The target was a PAAR repeat-containing protein from Actinomycetota.

Target sequence: MSTLVKPGTRYKSTVCDTEVIIVKPASAAIDLRCGGHPVVQVGEEAPAGLTLDPAFSAGTPLGKRFADPESGLELLATKAGAGSLSIGDVPLPLKDAKPLPSSD

Starting nanobody, numbered sequentially along the chain: QVQLQESGGGLVQAGGSLRLSCAASGNTSGIFFSGWYRQAPGKEREFVAGITSDGGTNYADSVKGRFTISRDNAKNTVYLQMNSLKPEDTAVYYCAVVKIISVRLGRAEFYWGQGTQVTVSS

Computed backbone of the complex, before any changes:
Amino acid sequence: MSTLVKPGTRYKSTVCDTEVIIVKPASAAIDLRCGGHPVVQVGEEAPAGLTLDPAFSAGTPLGKRFADPESGLELLATKAGAGSLSIGDVPLPLKDAKPLPSSD
Amino acid sequence: QVQLQESGGGLVQAGGSLRLSCAASGNTSGIFFSGWYRQAPGKEREFVAGITSDGGTNYADSVKGRFTISRDNAKNTVYLQMNSLKPEDTAVYYCAVVKIISVRLGRAEFYWGQGTQVTVSS
């Protein structure tokens, strides 16, 4: 599920305590996830019955920035949580991290 | 593609130990998660233990304190040390990895081993 995120908007994980704020919006709608599941805006109801996906359990450290060079998205973690951030199935790297490898 | 070869399964008495190994071969670039799942007869496959590329580990509650996942990056091998085994641990154990397929499309895929039987007798 993809959404057009807005600067300054806050999103929360549906499966852990992670919250983020959008610093730079993506150029298009994106499938922002935490713990393997789409985030929701803070203040919206999360779907029931979801569980943290172990493949996306590396955690979200408080105060770190994350960026996706492909879409231009940048966000800041405002609450730490057990889930890790991703765009679709691909882990979202810390700002200025080396590019992620992909299958040939 | 990635091929996964499991070993170390077998029959063991309750209270015993086994060590499972999963060797990955082929194109292993882009793997960011490796783990073990299990499926007992008549039950759904369940997560057992996992390790992420940054070294973080996660365990199902039913195995915490008894099972330990570890990784040897030089050998592209993930291990599951299973101690204090119970009859309830009887299952087919599957090695799995998750590998980035396309950064542009936001896609990754699971790759699975064929499974190894672990049987714990009382």
């Amino acid at each position: 599920m993809s959404t057009l995120v807005k600067p300054g908007t806050r999103y929360k994980s549906t499966v852990c305590d992670t919250e983020v704020i959008i610093v730079k919006p993506a150029s298009a709608a994106i499938d922002l996830r935490c713990g393997g599941h789409p985030v929701v805006q803070v203040g919206e109801e999360a779907p029931a019955g979801l569980t943290l996906d172990p493949a996306f359990s590396a955690g979200t450290p408080l105060g770190k920035r994350f960026a996706d060079p492909e879409s231009g998205l940048e966000l800041l973690a405002t609450k730490a949580g057990a889930g890790s951030l991703s765009i679709g199935d691909v882990p979202l790297p810390l700002k200025d991290a080396k590019p992620l490898p992909s299958s040939d | 593609q990635v091929q996964l070869q499991e070993s170390g399964g077998g029959l063991v008495q309750a209270g015993g130990s086994l060590r499972l190994s999963c060797a990955a071969s082929g194109n292993t670039s882009g793997i960011f998660f490796s783990g073990w799942y299990r499926q007992a007869p008549g039950k759904e496959r369940e997560f057992v233990a996992g390790i992420t590329s940054d070294g973080g580990t996660n365990y199902a509650d039913s195995v915490k304190g008894r099972f330990t996942i570890s990784r040897d990056n030089a050998k592209n091998t993930v291990y599951l040390q299973m101690n204090s085994l119970k009859p309830e641990d009887t299952a087919v154990y599957y090695c799995a990895v998750v590998k980035i397929i396309s950064v542009r499309l936001g896609r990754a895929e699971f790759y699975w081993g064929q499974g190894t039987q672990v049987t714990v007798s009382s």

All structures and statements about binding came from computed predictions, not from measurements.

## Trial 1: Val103

Serine in place of Val103, in the binder's CDR3, was predicted to diminish binding sharply relative to the starting design, which remained the baseline. Valine had rested against target Ser102, whereas the variant could not be placed reliably on the target. A small polar side chain probably supplied too little nonpolar surface here.

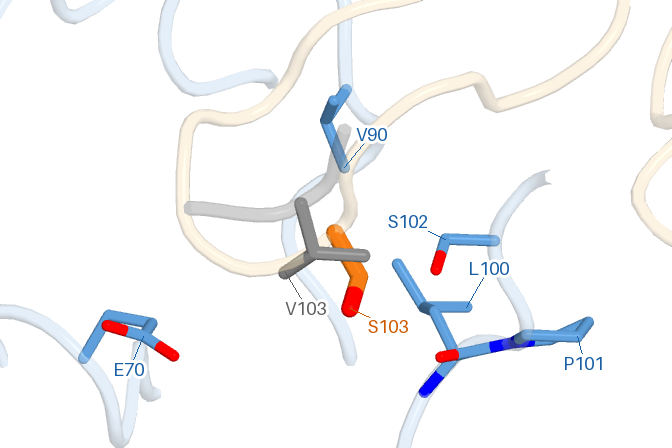
Serine (orange) in place of binder Val103 (gray), overlaid on the baseline pose, with target Val90, Leu100 and Ser102 in blue. These views use one predicted model apiece and draw its polar contacts as dashes; the description keeps to bonds found in a majority of the models.

## Trial 2: Phe32

With tyrosine in place of Phe32 in CDR1, predicted binding was greatly diminished. The phenylalanine ring had packed against target Phe56 and Pro91, and no dependable complex emerged with tyrosine. Its added hydroxyl may have lacked room or a hydrogen-bond partner on this nonpolar patch.

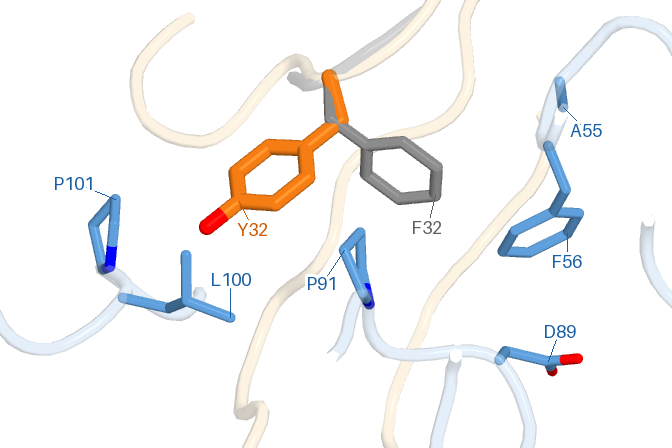
Tyrosine in place of binder Phe32, overlaid on the baseline pose near target Phe56 and Pro91.

## Trial 3: Asn27 and Ile101

Glutamine in place of Asn27 in CDR1, together with asparagine in place of Ile101 in CDR3, was predicted to diminish binding severely. Both original residues had only grazed target Ser103, with Ile101 also brushing target Ser102. The variant had no well-defined binding mode, which such light contacts did not explain, and neither replacement could be singled out.

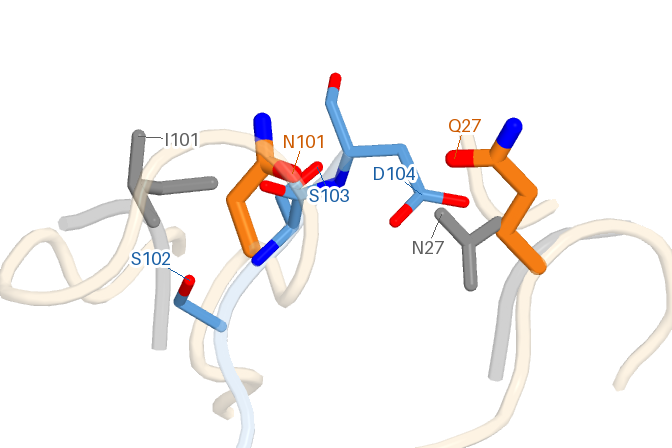
Glutamine and asparagine in place of binder Asn27 and Ile101, overlaid on the baseline pose near target Ser102, Ser103 and Asp104.

## Trial 4: Ala108

Serine in place of Ala108 in CDR3 was predicted to boost binding greatly, and the variant became the baseline. Alanine had packed against target Asp89 and shared a backbone hydrogen bond with it. Serine kept the packing and hydrogen-bonded to the Asp89 backbone, while binder Ile101 gained a backbone-to-backbone bond with target Ser103. Adding a hydroxyl with little extra bulk may have helped seat the loop.

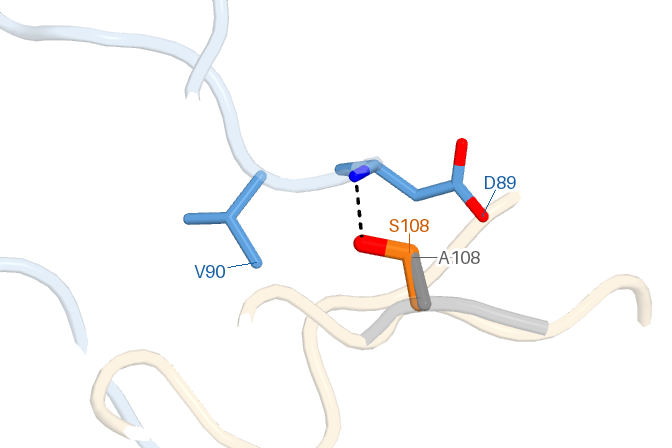
Serine in place of binder Ala108, beside target Asp89 and Val90.

## Trial 5: Thr52 and Ser108

This trial combined isoleucine in place of Thr52 in CDR2 with threonine in place of Ser108 in CDR3, and predicted binding diminished steeply. Thr52 had lain against target Ala58 and Ser108 had bonded to target Asp89, but the variant's placement was uncertain. Extra bulk could have crowded either site. The baseline kept Ser108.

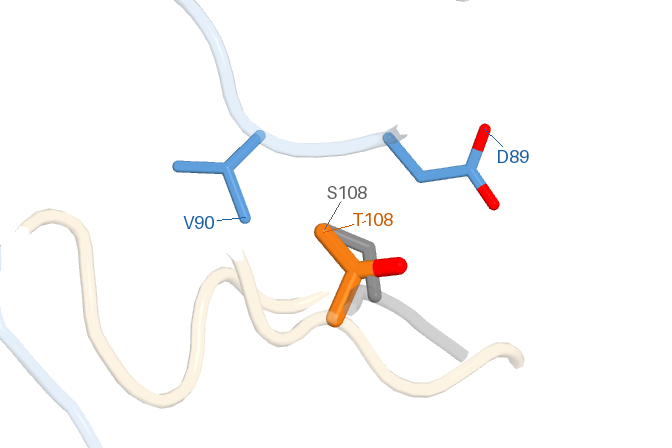
Threonine in place of binder Ser108, overlaid on the baseline pose near target Asp89 and Val90.

## Trial 6: Ser102

Glycine in place of the binder's Ser102, in CDR3, was predicted to diminish binding markedly. Serine had hydrogen-bonded to target Asp104, and without it no convincing complex was modelled. Both the missing hydroxyl and the greater flexibility of glycine were plausible causes.

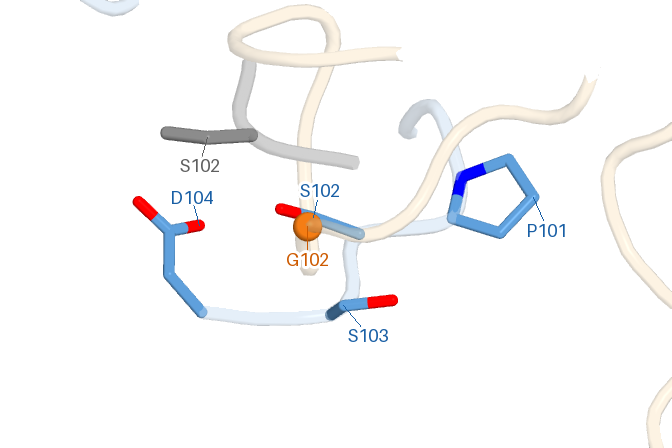
Glycine in place of binder Ser102, overlaid on the baseline pose near target Ser103 and Asp104.

## Trial 7: Gly106

Glutamine in place of Gly106 in CDR3 was predicted to diminish binding and was not retained. It preserved glycine's backbone-to-backbone hydrogen bond with target Asp89 and added packing against target Ile87. These contacts did not account for the decline, but they showed that added contact need not improve a design.

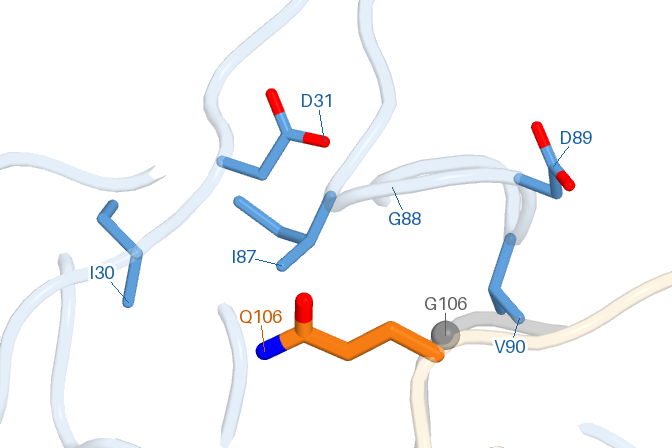
Glutamine in place of binder Gly106, beside target Ile87, Gly88 and Asp89.

## Trial 8: Gly30 and Gly106

Pairing arginine in place of Gly30 in CDR1 with glutamine in place of Gly106 in CDR3 diminished predicted binding relative to the baseline. Gly30 had lightly touched target Pro101, whereas arginine found no lasting partner. Gln106 again met target Ile87 and Asp89.

The binder also shifted: its Ile100 and Val103 lost their packing against target Leu100, and its Ile101 lost the backbone bond to target Ser103. Glutamine alone had not produced this shift, which suggested that Arg30 had a part in it.

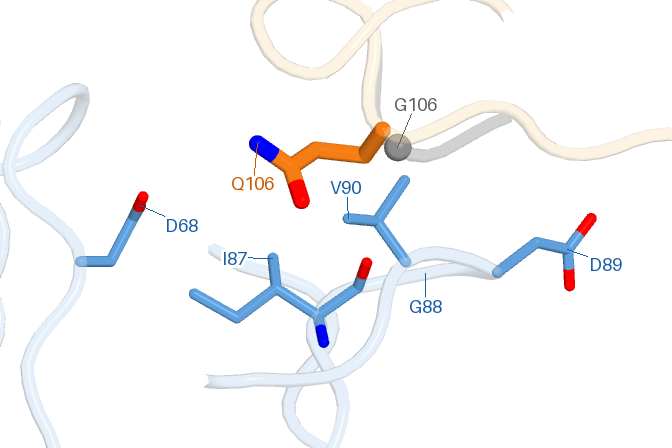
Glutamine in place of binder Gly106 in the paired variant, beside target Asp68, Ile87 and Asp89.

## Trial 9: Gly106

Arginine in place of Gly106 was predicted to boost binding, and it joined Ser108 in the baseline. The backbone bond to target Asp89 persisted, and the new side chain packed against target Glu70 and Ile87 and formed a salt bridge with target Asp68. Since glutamine had also reached Ile87 without benefit, the likely advantage was a positive charge carried far enough to meet this acidic patch.

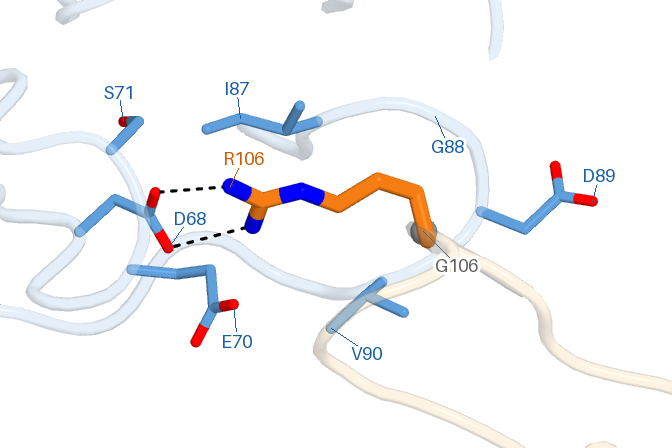
Arginine in place of binder Gly106, beside target Asp68, Glu70, Ile87 and Asp89.

## Trial 10: Thr52 and Arg104

Tyrosine in place of Thr52 in CDR2 and aspartate in place of Arg104 in CDR3 were together predicted to diminish binding drastically. Thr52 had contacted target Ala58, while Arg104 had lain along target Glu70 and formed a salt bridge with target Asp104. The variant found no reliable position. The large ring may not have fitted, or the reversed charge may have been repelled, but the trial could not separate these effects.

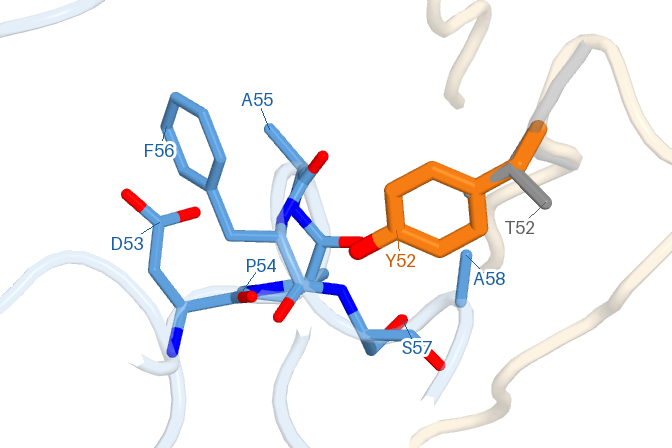
Tyrosine in place of binder Thr52, overlaid on the baseline pose near target Pro54, Ser57 and Ala58.

## Trial 11: Phe32

Isoleucine in place of Phe32 in CDR1 strongly diminished predicted binding. In the baseline, the ring had covered target Ala55, Phe56 and Pro91, and with isoleucine the interface was left undefined. Hydrophobicity alone was apparently insufficient, perhaps because a branched chain could not reproduce a flat aromatic face.

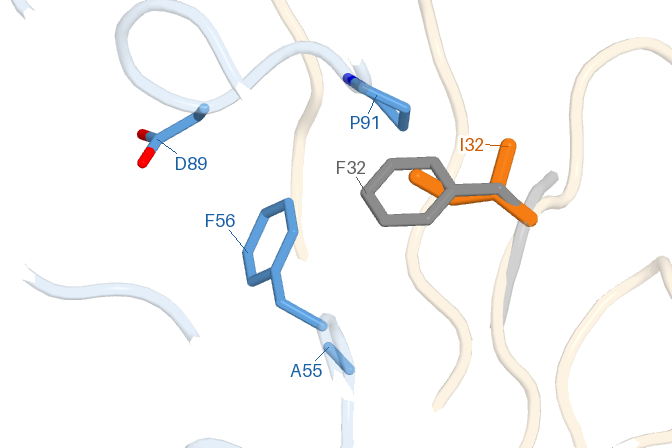
Isoleucine in place of binder Phe32, overlaid on the baseline pose near target Ala55, Phe56 and Pro91.

## Trial 12: Ser102 and Val103

Histidines in place of both Ser102 and Val103 in CDR3 were predicted to diminish binding. Serine had packed against and hydrogen-bonded to target Asp104, and valine had rested on target Leu100. The histidines merely skimmed target Val90, with His103 also brushing Asp104, and binder Arg104 lost its salt bridge to that aspartate. One or both rings were probably too bulky for a close fit against the target's C-terminal segment.

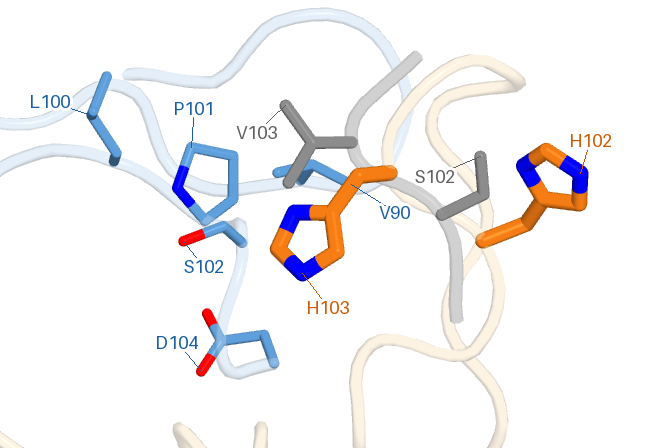
Histidines in place of binder Ser102 and Val103, beside target Val90, Leu100 and Asp104.

## Trial 13: Phe32

Proline in place of Phe32 in CDR1 was predicted to diminish binding by a wide margin. The variant gave no trustworthy arrangement with the target. Proline presumably could not span target Ala55, Phe56 and Pro91 as phenylalanine had, and it may also have distorted the loop.

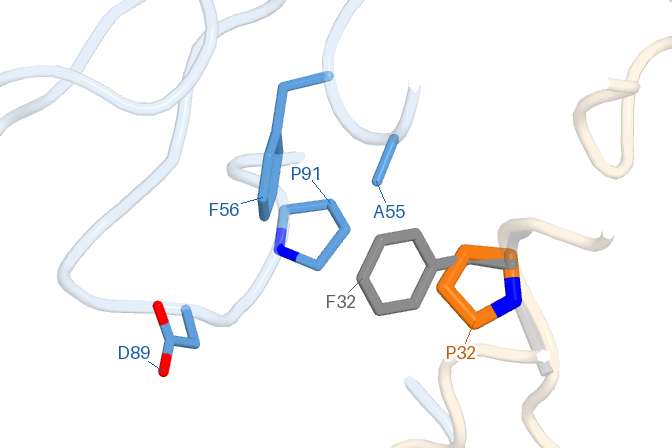
Proline in place of binder Phe32, overlaid on the baseline pose near target Ala55, Phe56 and Pro91.

## Trial 14: Ser102 and Arg106

When CDR3 carried aspartate in place of Ser102 and histidine in place of Arg106, predicted binding diminished sharply. Serine had bonded to target Asp104 and arginine had paired with target Asp68, but the new contacts could not be assigned. Either replacement could have been responsible, since one introduced a negative charge beside an acid and the other substituted a shorter, mostly neutral side chain for a salt-bridging one.

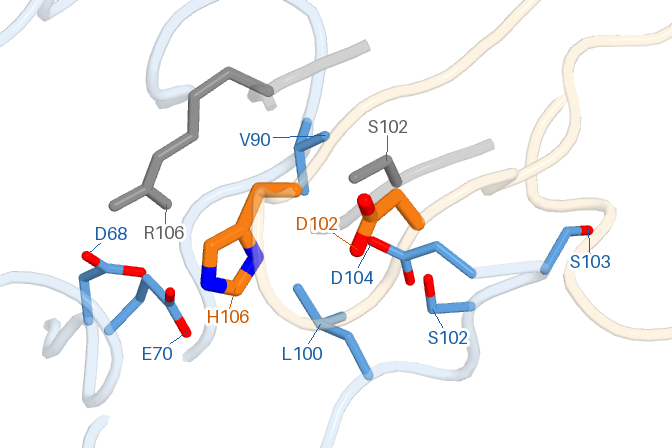
Aspartate and histidine in place of binder Ser102 and Arg106, overlaid on the baseline pose near target Asp68, Glu70 and Asp104.

## Trial 15: Asp54 and Gly56

Asparagines in place of both Asp54 and Gly56 in CDR2 were predicted to boost binding, and both entered the baseline. Asp54 had only grazed target Ala58, and Gly56 had made no consistent contact. Each asparagine packed against Ala58 and hydrogen-bonded to its backbone. Asn56 also bonded to the backbone of target Ser57, and binder Asn58 regained a bond to Ser57 seen in the starting design.

Amides can both donate and accept hydrogen bonds, which probably suited this exposed loop backbone. Neither replacement was tested alone, so the gain belonged to the pair.

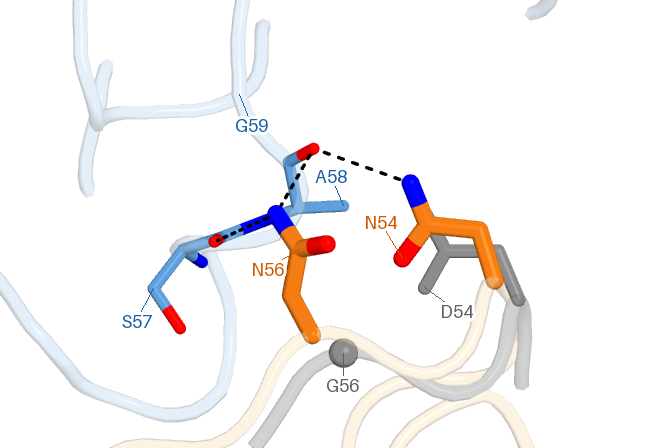
Asparagines in place of binder Asp54 and Gly56, beside target Ser57, Ala58 and Gly59.

## Trial 16: Arg106

Asparagine in place of Arg106 in CDR3 was predicted to diminish binding severely. Arginine had engaged target Asp68, Glu70, Ile87 and Asp89, whereas the variant could not be positioned with confidence. As with glutamine, the result suggested that a neutral amide could not stand in for arginine's charge and reach.

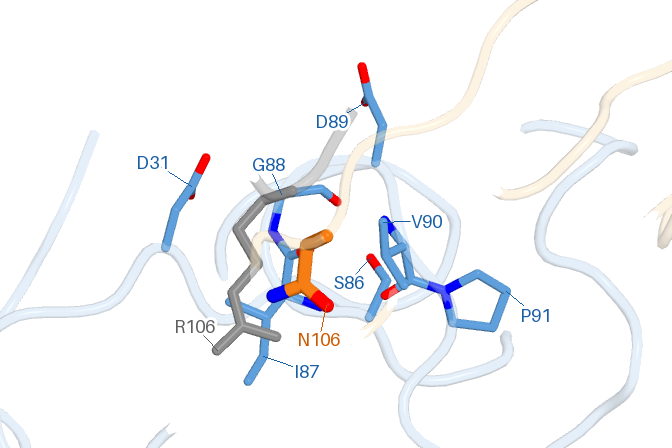
Asparagine in place of binder Arg106, overlaid on the baseline pose near target Ile87, Gly88 and Asp89.

## Trial 17: Phe32

With alanine in place of Phe32 in CDR1, binding was predicted to diminish greatly. The replacement removed the ring that had lain against target Phe56 and Pro91, and no clear binding mode remained. A methyl group was probably too small to cover that surface.

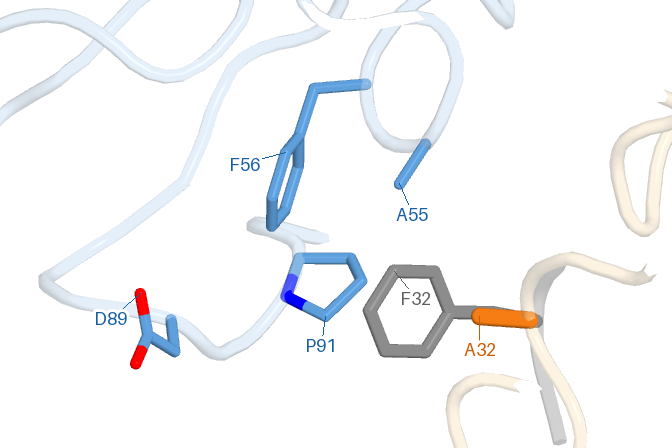
Alanine in place of binder Phe32, overlaid on the baseline pose near target Phe56 and Pro91.

## Final design

The best design overall was the baseline established in trial 15. It carried asparagines in place of Asp54 and Gly56, arginine in place of Gly106 and serine in place of Ala108. Together these were predicted to boost binding greatly over the starting design, and the interface was modelled with confidence.

Final sequence: QVQLQESGGGLVQAGGSLRLSCAASGNTSGIFFSGWYRQAPGKEREFVAGITSNGNTNYADSVKGRFTISRDNAKNTVYLQMNSLKPEDTAVYYCAVVKIISVRLRRSEFYWGQGTQVTVSS

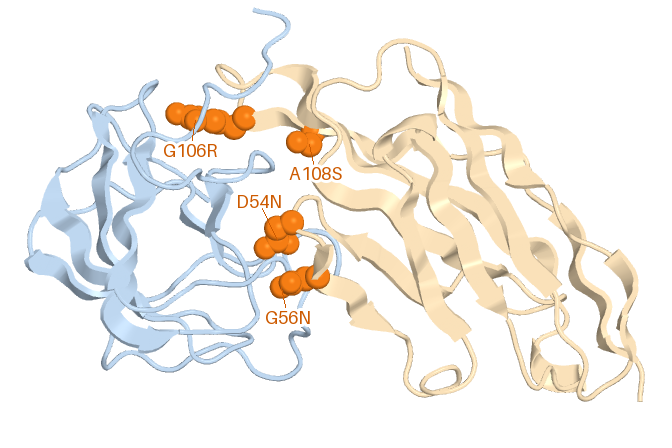
The whole final complex, with the target in pale blue, the binder in pale orange and the side chains that differed from the start as orange spheres.

## What the predictions favored

On the target's nonpolar surface, the predictions favored phenylalanine at binder position 32, against target Phe56 and Pro91. Tyrosine, isoleucine, proline and alanine were all far poorer. Binder Phe33 and Phe47 covered target Pro54, and binder Ile100 met target Val90, Pro91 and Leu100, although these positions were never varied.

Toward the target's acidic residues, the favored CDR3 offered long positive side chains and small hydroxyl-bearing ones. Binder Arg106 paired with target Asp68, binder Arg104 and Ser102 engaged target Asp104, and binder Ser108 bonded to the backbone of target Asp89. The compact, nonpolar Val103 of the same loop rested on target Leu100. In CDR2, the preferred arrangement was a small Thr52 with Asn54, Asn56 and Asn58 supplying hydrogen bonds along target Ser57 and Ala58.

The predictions disfavored glycine at binder position 102, serine at 103 and neutral amides at 106. They also argued against bulkier residues at 52, 102, 103 and 108 and acidic ones at 102 and 104, although that evidence came only from paired replacements.